Target, a Clp R domain-containing protein from unclassified Bacteroidales (possibly one domain of it): MEIKFSQELLTILCYAREEAMRTGHYGIGADHLMLGLLRHRDNDACRALDAFGIDMDALKEAIDGRVFSDRSVPWHDQARVRPTHGAAALLSAAAYEALKHGQTRILPSHFLLALVRADRPAAAEMLRAQGIDYDRLYTLMREHHFVLPRQEQEAKLPRVEDLLGPLGEQLTHLYGDAQAPTQFYS

Starting design, a 70-residue minibinder: METEEELIKEFKKAYKKYQKKFDEYIKDPKNDDDNKDDIIQFWIDLLEDMQELFKILYKLIKLRDNDDDD

A model of the two together, with the target as the first chain:
């Protein structure tokens, strides 16, 4: 079994580096991944947001306003623009979402499901403030066939935090505070 | 044979290896040269490094599915 990015998600990841550079960051964070999703737009995650009545242009502008710096990263520095711990943790959570749905291909839908559970991204806070949580998002995505049904009951699946015991408490800090302990971007 | 504890131990070991590789990648000035211009290949390589973690997680998922004592 080998887990892979969907083509749409891979394109979104490529956009995320450009979003980080445009907003002045050498670290590709979770909010830059979300800006990449919104820029791609033609994906089932964005269709789900549209079905909730989310103004995605307003959301993009709000996220942009939270992350924007007045000094963009020059194009000749693009090789120095790399993911943060928080972005990597979010992608790991998206991969785990795919596995919980019996899939080895990570969809933009799986990414958005992982995002709305994350504590730190401004995008996650903004979506939750508009009443979008994991359960509501999953329910809507199922109704529209944007994801497959979860293969297991929720209580049976291990969480990364539970797998590690004492180290899991430290890992929970990394996933929940992944941007706070390591500062590669302002 | 009960493998849940063994799988958790292997997961912790695999996670430490992944974490070391990732930490060296993001802080190493030698990786600032032009060798890593292809962002697509970077993301693919990152996911490849995660594959051991996901293989172990998949085994844990299957182990829990086969446990009728829950």

The site was largely nonpolar. Helix 1 of the binder lay against target L163, L164 and L171 and the stretch from R82 to A88. Helix 2 ran from target C14 and R17 past the N-terminal residues to S92, A95, Y96 and L99, with binder W43 set among target L13, I28, L33, P83 and L91. All structures and binding effects described here were computed, not measured. Each step made substitutions in the best binder so far, the incumbent, and was compared with it.

Step 1 was N31→S/I39→P. Loop residue N31 had grazed target R82, and I39 in helix 2 had rested on target C14 and R17. The predicted effect was negative, and no reliable complex was obtained. Proline lacks a backbone NH and may have distorted the helix, although the serine could also have contributed.

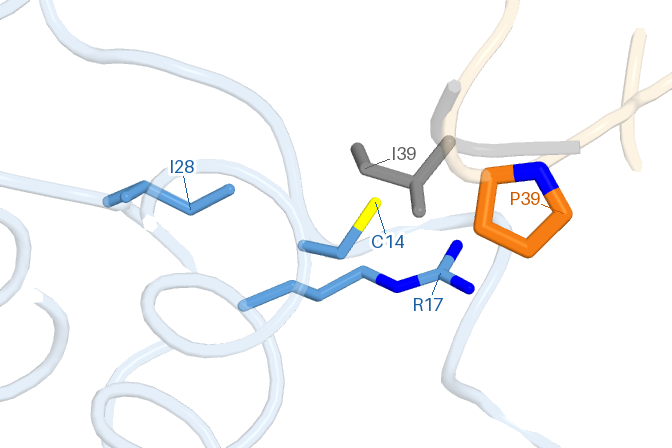
I39→P overlaid on the incumbent's pose near target C14, R17 and I28, with the old side chain gray, the new one orange and target residues blue. Each close-up shows one of several predicted models, with close polar atoms joined by dashes; the description keeps to bonds found in a majority of the models.

Step 2, F11→E/D23→F/D65→N, altered a phenylalanine lying against target L163 and L164, an aspartate hydrogen-bonded to target H85, and an aspartate with no stable contact. The variant was predicted to bind more weakly and could not be placed with confidence. A charge facing two leucines and the removal of a hydrogen-bonding group were both plausible causes.

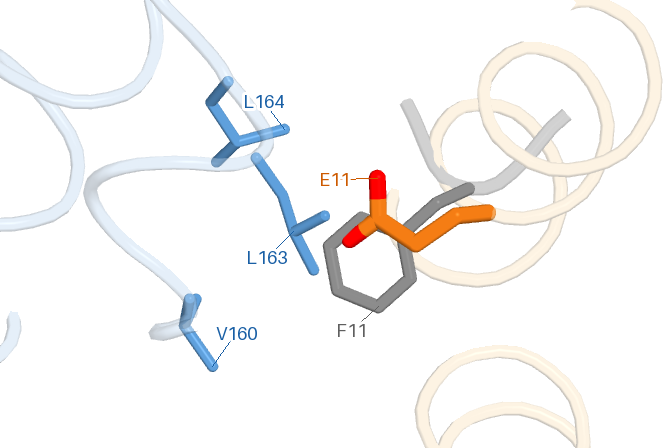
F11→E overlaid on the incumbent's pose beside target V160, L163 and L164.

In step 3, D33→F/I61→S, the loop aspartate had only brushed target A79, whereas I61 in helix 2 had contacted target L99 and L157. Weaker binding was predicted, with no dependable pose, and the starting design remained the incumbent. Serine was probably too small and polar to cover the two leucines, but an exposed phenylalanine in the acidic loop may also have been costly.

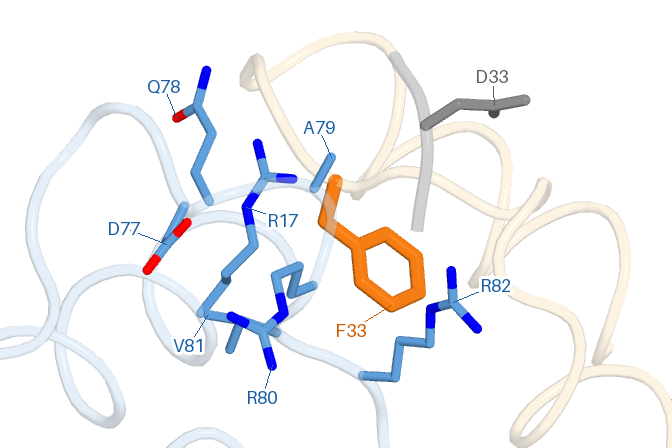
D33→F overlaid on the incumbent's pose near target R17 and D77 through R82.

Step 4 introduced L47→I/R64→E/D65→K in helix 2. L47 had touched target I3, K4, F5 and I106, R64 had marginally reached target K156, and D65 had no lasting partner. The predicted effect was positive, and the variant became the incumbent. I47 retained target F5, E64 lay against target L157, K65 skimmed target Q151, and binder M50 gained target A88. Because position 47 lost contacts, its packing did not explain the gain. Removing a positive charge near target K156 may have helped, but was not tested alone.

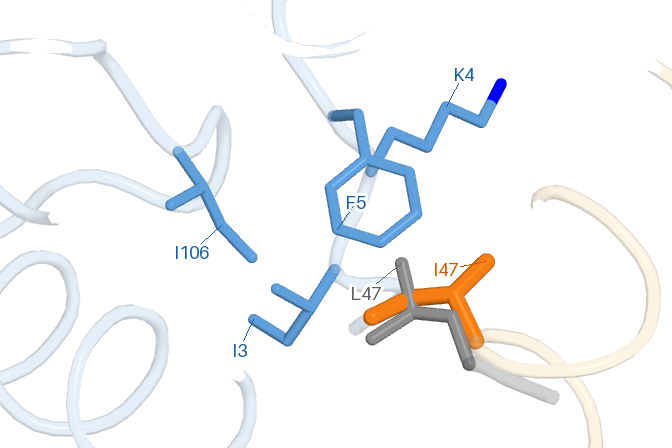
L47→I with target I3, K4, F5 and I106.

Step 5 was Y15→F/F22→H/P29→Q. In the incumbent, Y15 met target L164, F22 covered target P83, T84, H85 and A88, and loop residue P29 touched target R80 and made a backbone hydrogen bond to R82. This variant was predicted to bind more weakly. H22 hydrogen-bonded to the backbone of target P83 but lost T84 and A88, Q29 had no stable contact, and binder M50 and L60 lost their partners. These scattered losses apparently outweighed new contacts from F15 to target A89 and from binder Y18 to target A88.

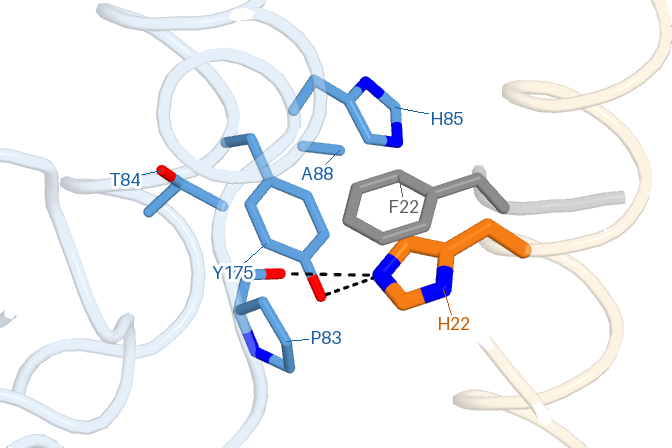
F22→H with target P83, T84, H85, A88 and Y175.

Step 6, K12→L/F54→H, replaced a lysine lying along target L164 and a phenylalanine seated among target I3, S92 and A95. The predicted effect was strongly negative, and the binder's position was unresolved. A polar imidazole may suit that mostly nonpolar seat poorly, though the loss of K12 could equally have been responsible.

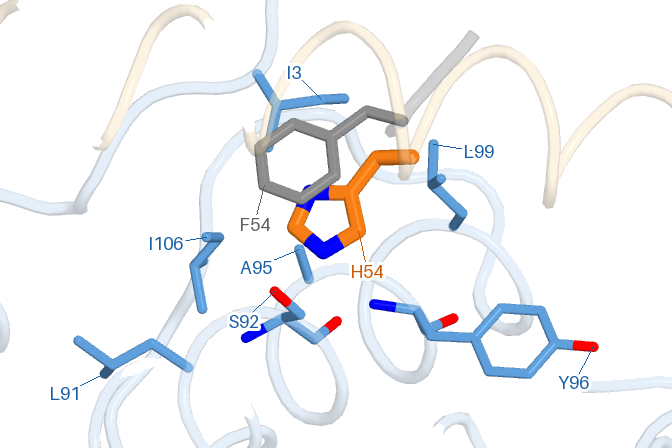
F54→H overlaid on the incumbent's pose among target I3, L91, S92, A95, Y96, L99 and I106.

Step 7 combined F22→N/I44→L. F22 still covered target P83 to H85 and A88, while I44 made no steady contact. Tighter binding was predicted, and both substitutions were carried forward. N22 hydrogen-bonded to target R82 and the backbone of P83, and L44 lightly touched target L10. Binder Y15 gained hydrogen bonds to the backbone of target H85 and A89, while binder D23 lost its bond to H85. The new polar network may have compensated for the missing ring, but the leucine's share was unknown.

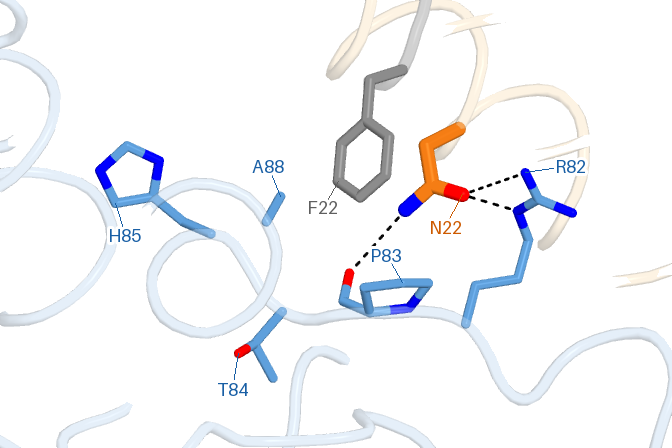
F22→N with target R82, P83, T84, H85 and A88.

Step 8 was Y15→K/D37→L. Besides its hydrogen bonds, Y15 now contacted target H85, A88, A89 and L164, and loop residue D37 sat at the fringe of target W75 and Q78. The variant was predicted to bind far more weakly, with no trustworthy placement. Lysine probably could not reproduce the ring's packing and would have brought a charge to a largely nonpolar surface, although D37→L was not excluded as a cause.

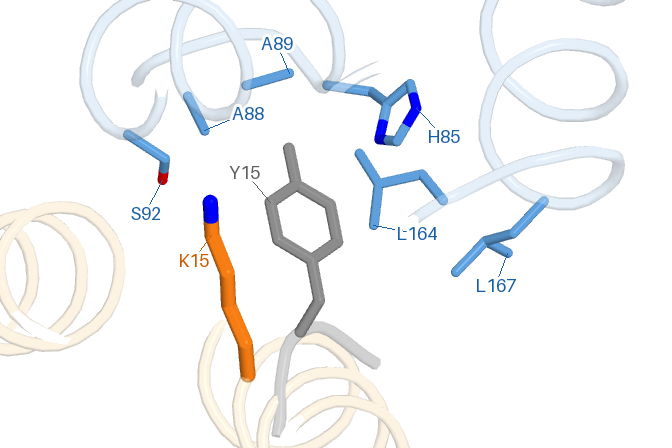
Y15→K overlaid on the incumbent's pose near target H85, A88, A89, S92, L164 and L167.

In step 9, K12→M/D23→N, the lysine had lain against target L164 and the aspartate no longer had a stable partner. The predicted effect was strongly negative, and no convincing complex emerged. The contacts did not explain this. Both substitutions removed a charge from helix 1, which may have mattered to the binder's own fold.

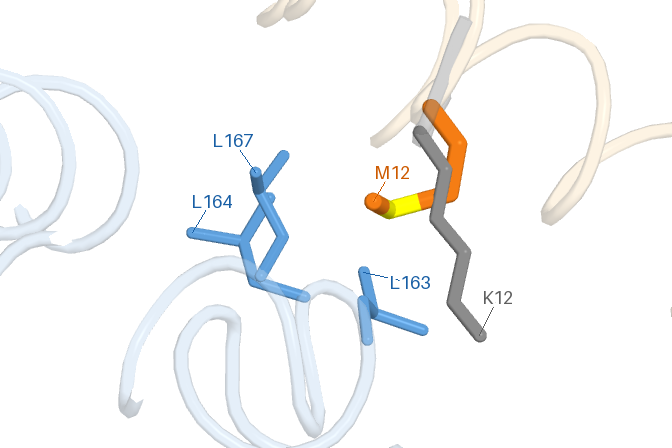
K12→M overlaid on the incumbent's pose beside target L163, L164 and L167.

Step 10, N22→F/D49→I, exchanged the asparagine bonded to target R82 and P83 for the original ring, and altered a helix 2 aspartate with no steady contact. The variant was predicted to bind more tightly and became the incumbent. F22 again covered target P83, T84, H85 and A88. Binder D23 recovered its bond to target H85 and binder F54 gained target S92, while Y15 lost its backbone bonds. I49 stayed clear of the target, so any benefit from it was presumably indirect. With steps 5 and 7, this suggested that position 22 could work through either packing or hydrogen bonds, depending on the accompanying substitutions.

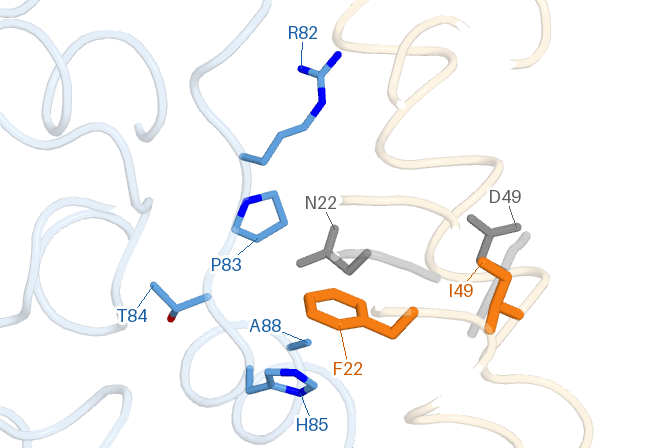
N22→F/D49→I with target R82, P83, T84, H85 and A88.

Step 11 was the single substitution F42→M, at a helix 2 position touching target R82 and P83. Its predicted effect was positive, and it was retained. M42 contacted only target P83. Binder I26 traded packing against target R82 for a backbone hydrogen bond to it, binder P29 came to rest on R82, and binder Y15 reached target L167. The slimmer, more flexible side chain probably allowed the end of helix 1 and the following loop to settle against the target.

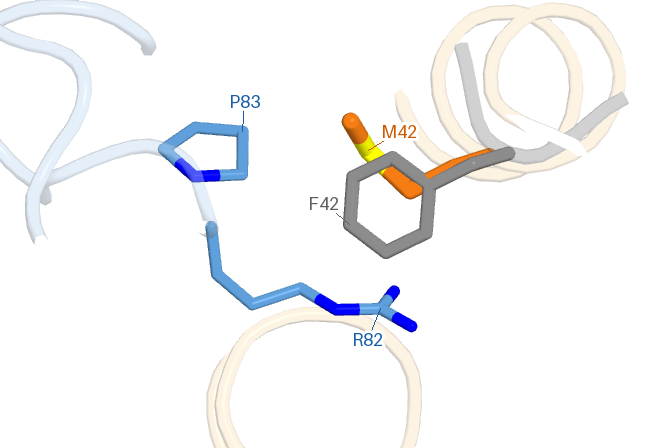
F42→M with target R82 and P83.

Step 12 comprised Y15→K/I26→L/F54→L. Y15 had contacted target L164 and L167, I26 had touched target P83 and bonded to R82, and F54 had sat among target I3, S92 and A95. Much weaker binding was predicted, and the pose was indeterminate. Losing two aromatic rings was a likely reason, consistent with steps 6 and 8, but the three effects could not be separated.

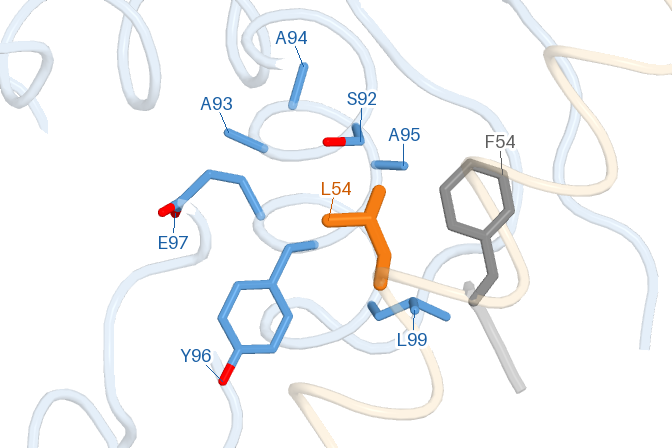
F54→L overlaid on the incumbent's pose near target S92 through E97 and L99.

Step 13 was I26→L/I40→K/Q51→N. I26 held target R82 and P83, I40 in helix 2 grazed target L10 and C14, and Q51 lay against target E2 while hydrogen-bonding to the backbone of I3. The predicted effect was strongly negative. The binder shifted, and L26 kept only glancing contacts. N51 preserved the hydrogen bond, K40 met target L10 and M42 gained target R82, but binder Y15, P29 and M50 lost target L164, R82 and A88, respectively. The shorter amide or the altered branching at position 26 may have pulled the helices out of register.

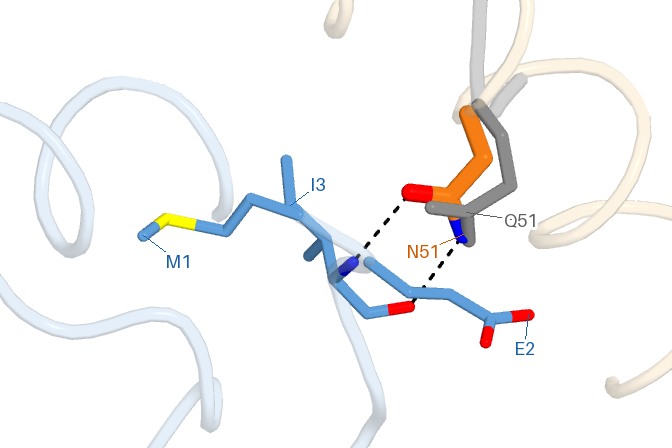
Q51→N with target M1, E2 and I3.

Step 14, I47→K/Y58→F/E64→D, involved three helix 2 residues that had touched target I3 to F5, M1 and L157, respectively. The variant was predicted to bind much more weakly. K47 formed a salt bridge with target E2 but lost I3, while F58 added target L99 and D64 added target Q153. Despite other gains, binder Y15, I26 and W43 lost target L167, P83 and L10. The salt bridge perhaps failed to repay the cost of placing a charge beside target F5, though the contacts did not clearly account for so large a decline.

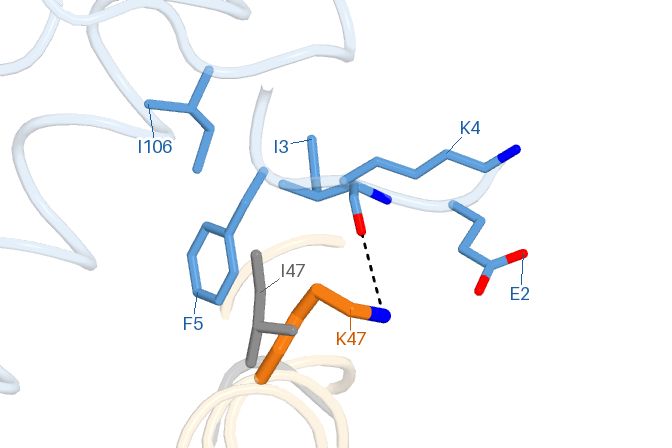
I47→K with target E2, I3, K4, F5 and I106.

In step 15, Q51→L/D69→E, the glutamine had been bonded to the backbone of target I3, and the C-terminal aspartate had no stable contact. The predicted effect was strongly negative, with no credible binding mode. Leucine cannot make that side-chain hydrogen bond, which made it a likelier cause than the conservative change in the tail.

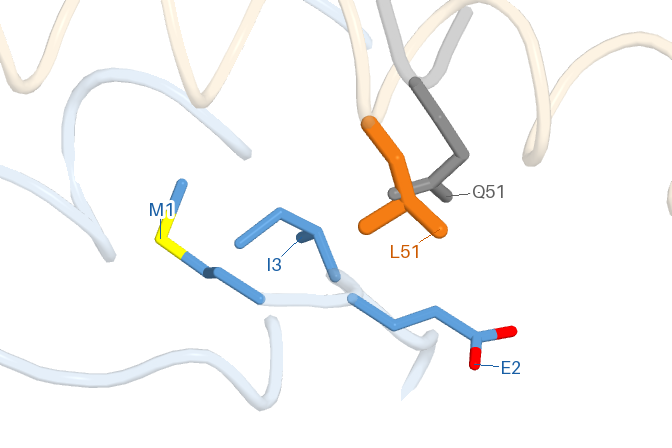
Q51→L overlaid on the incumbent's pose beside target M1, E2 and I3.

Step 16 was F54→W/L57→K. F54 had occupied its seat among target I3, S92 and A95, and L57 had lain against target Y96. Far weaker binding was predicted, and the complex could not be modelled reliably. Tryptophan may have been too bulky for the seat, and lysine would have replaced a nonpolar contact with a charged group.

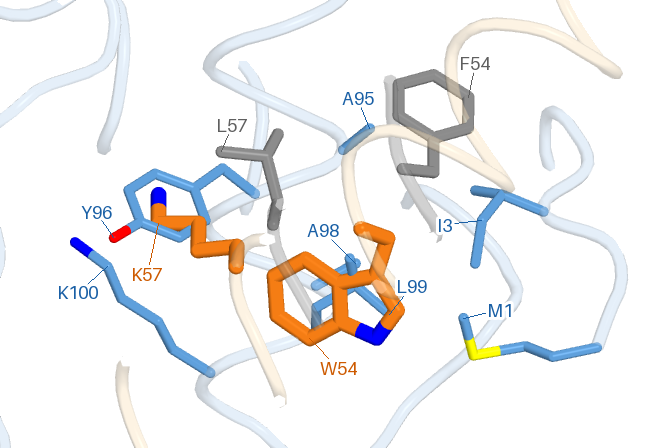
F54→W/L57→K overlaid on the incumbent's pose near target M1, I3, A95, Y96, A98, L99 and K100.

The best design came from step 11 and carried F42→M/I44→L/L47→I/D49→I/R64→E/D65→K, with F22 restored. It was predicted to bind far more tightly than the starting design, with a confidently modelled interface.

Final design: METEEELIKEFKKAYKKYQKKFDEYIKDPKNDDDNKDDIIQMWLDLIEIMQELFKILYKLIKLEKNDDDD

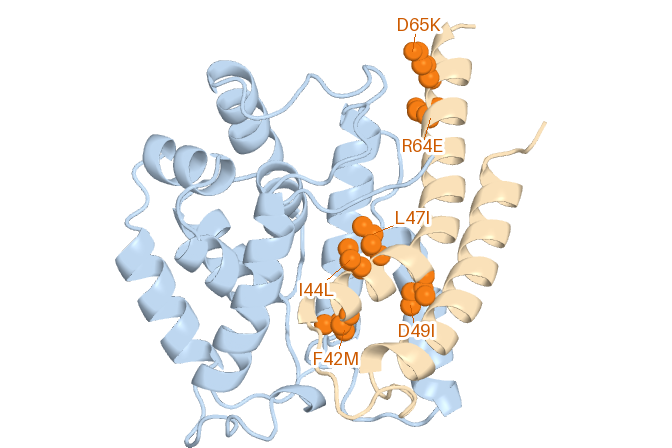
The final complex, with the target pale blue, the binder pale orange and side chains that differ from the start as orange spheres.

For this target, the predictions favored a broad nonpolar face with a few well-placed hydrogen bonds. On binder helix 1, F11 and Y15 covered target L163, L164 and L167, and F22 covered target P83 to H85 and A88, although asparagine was also workable there. Binder D23 and the backbone of I26 bonded to target H85 and R82. On helix 2, the favored pattern was nonpolar residues at 39, 47, 57 and 61, flexible methionine at 42, glutamine at 51 for the backbone of target I3, and phenylalanine at 54, where variants with a smaller, larger or more polar side chain all fared far worse. Binder W43 lay among target L10, L13, I28, P83 and L91, but was never varied.

The predictions disfavored variants with charges at binder positions 11, 15, 47 or 57, proline at 39, serine at 61, leucine at 26, or a replacement for K12 or Q51. Only F42→M was tested alone, so the other preferences remained inferences from combined substitutions.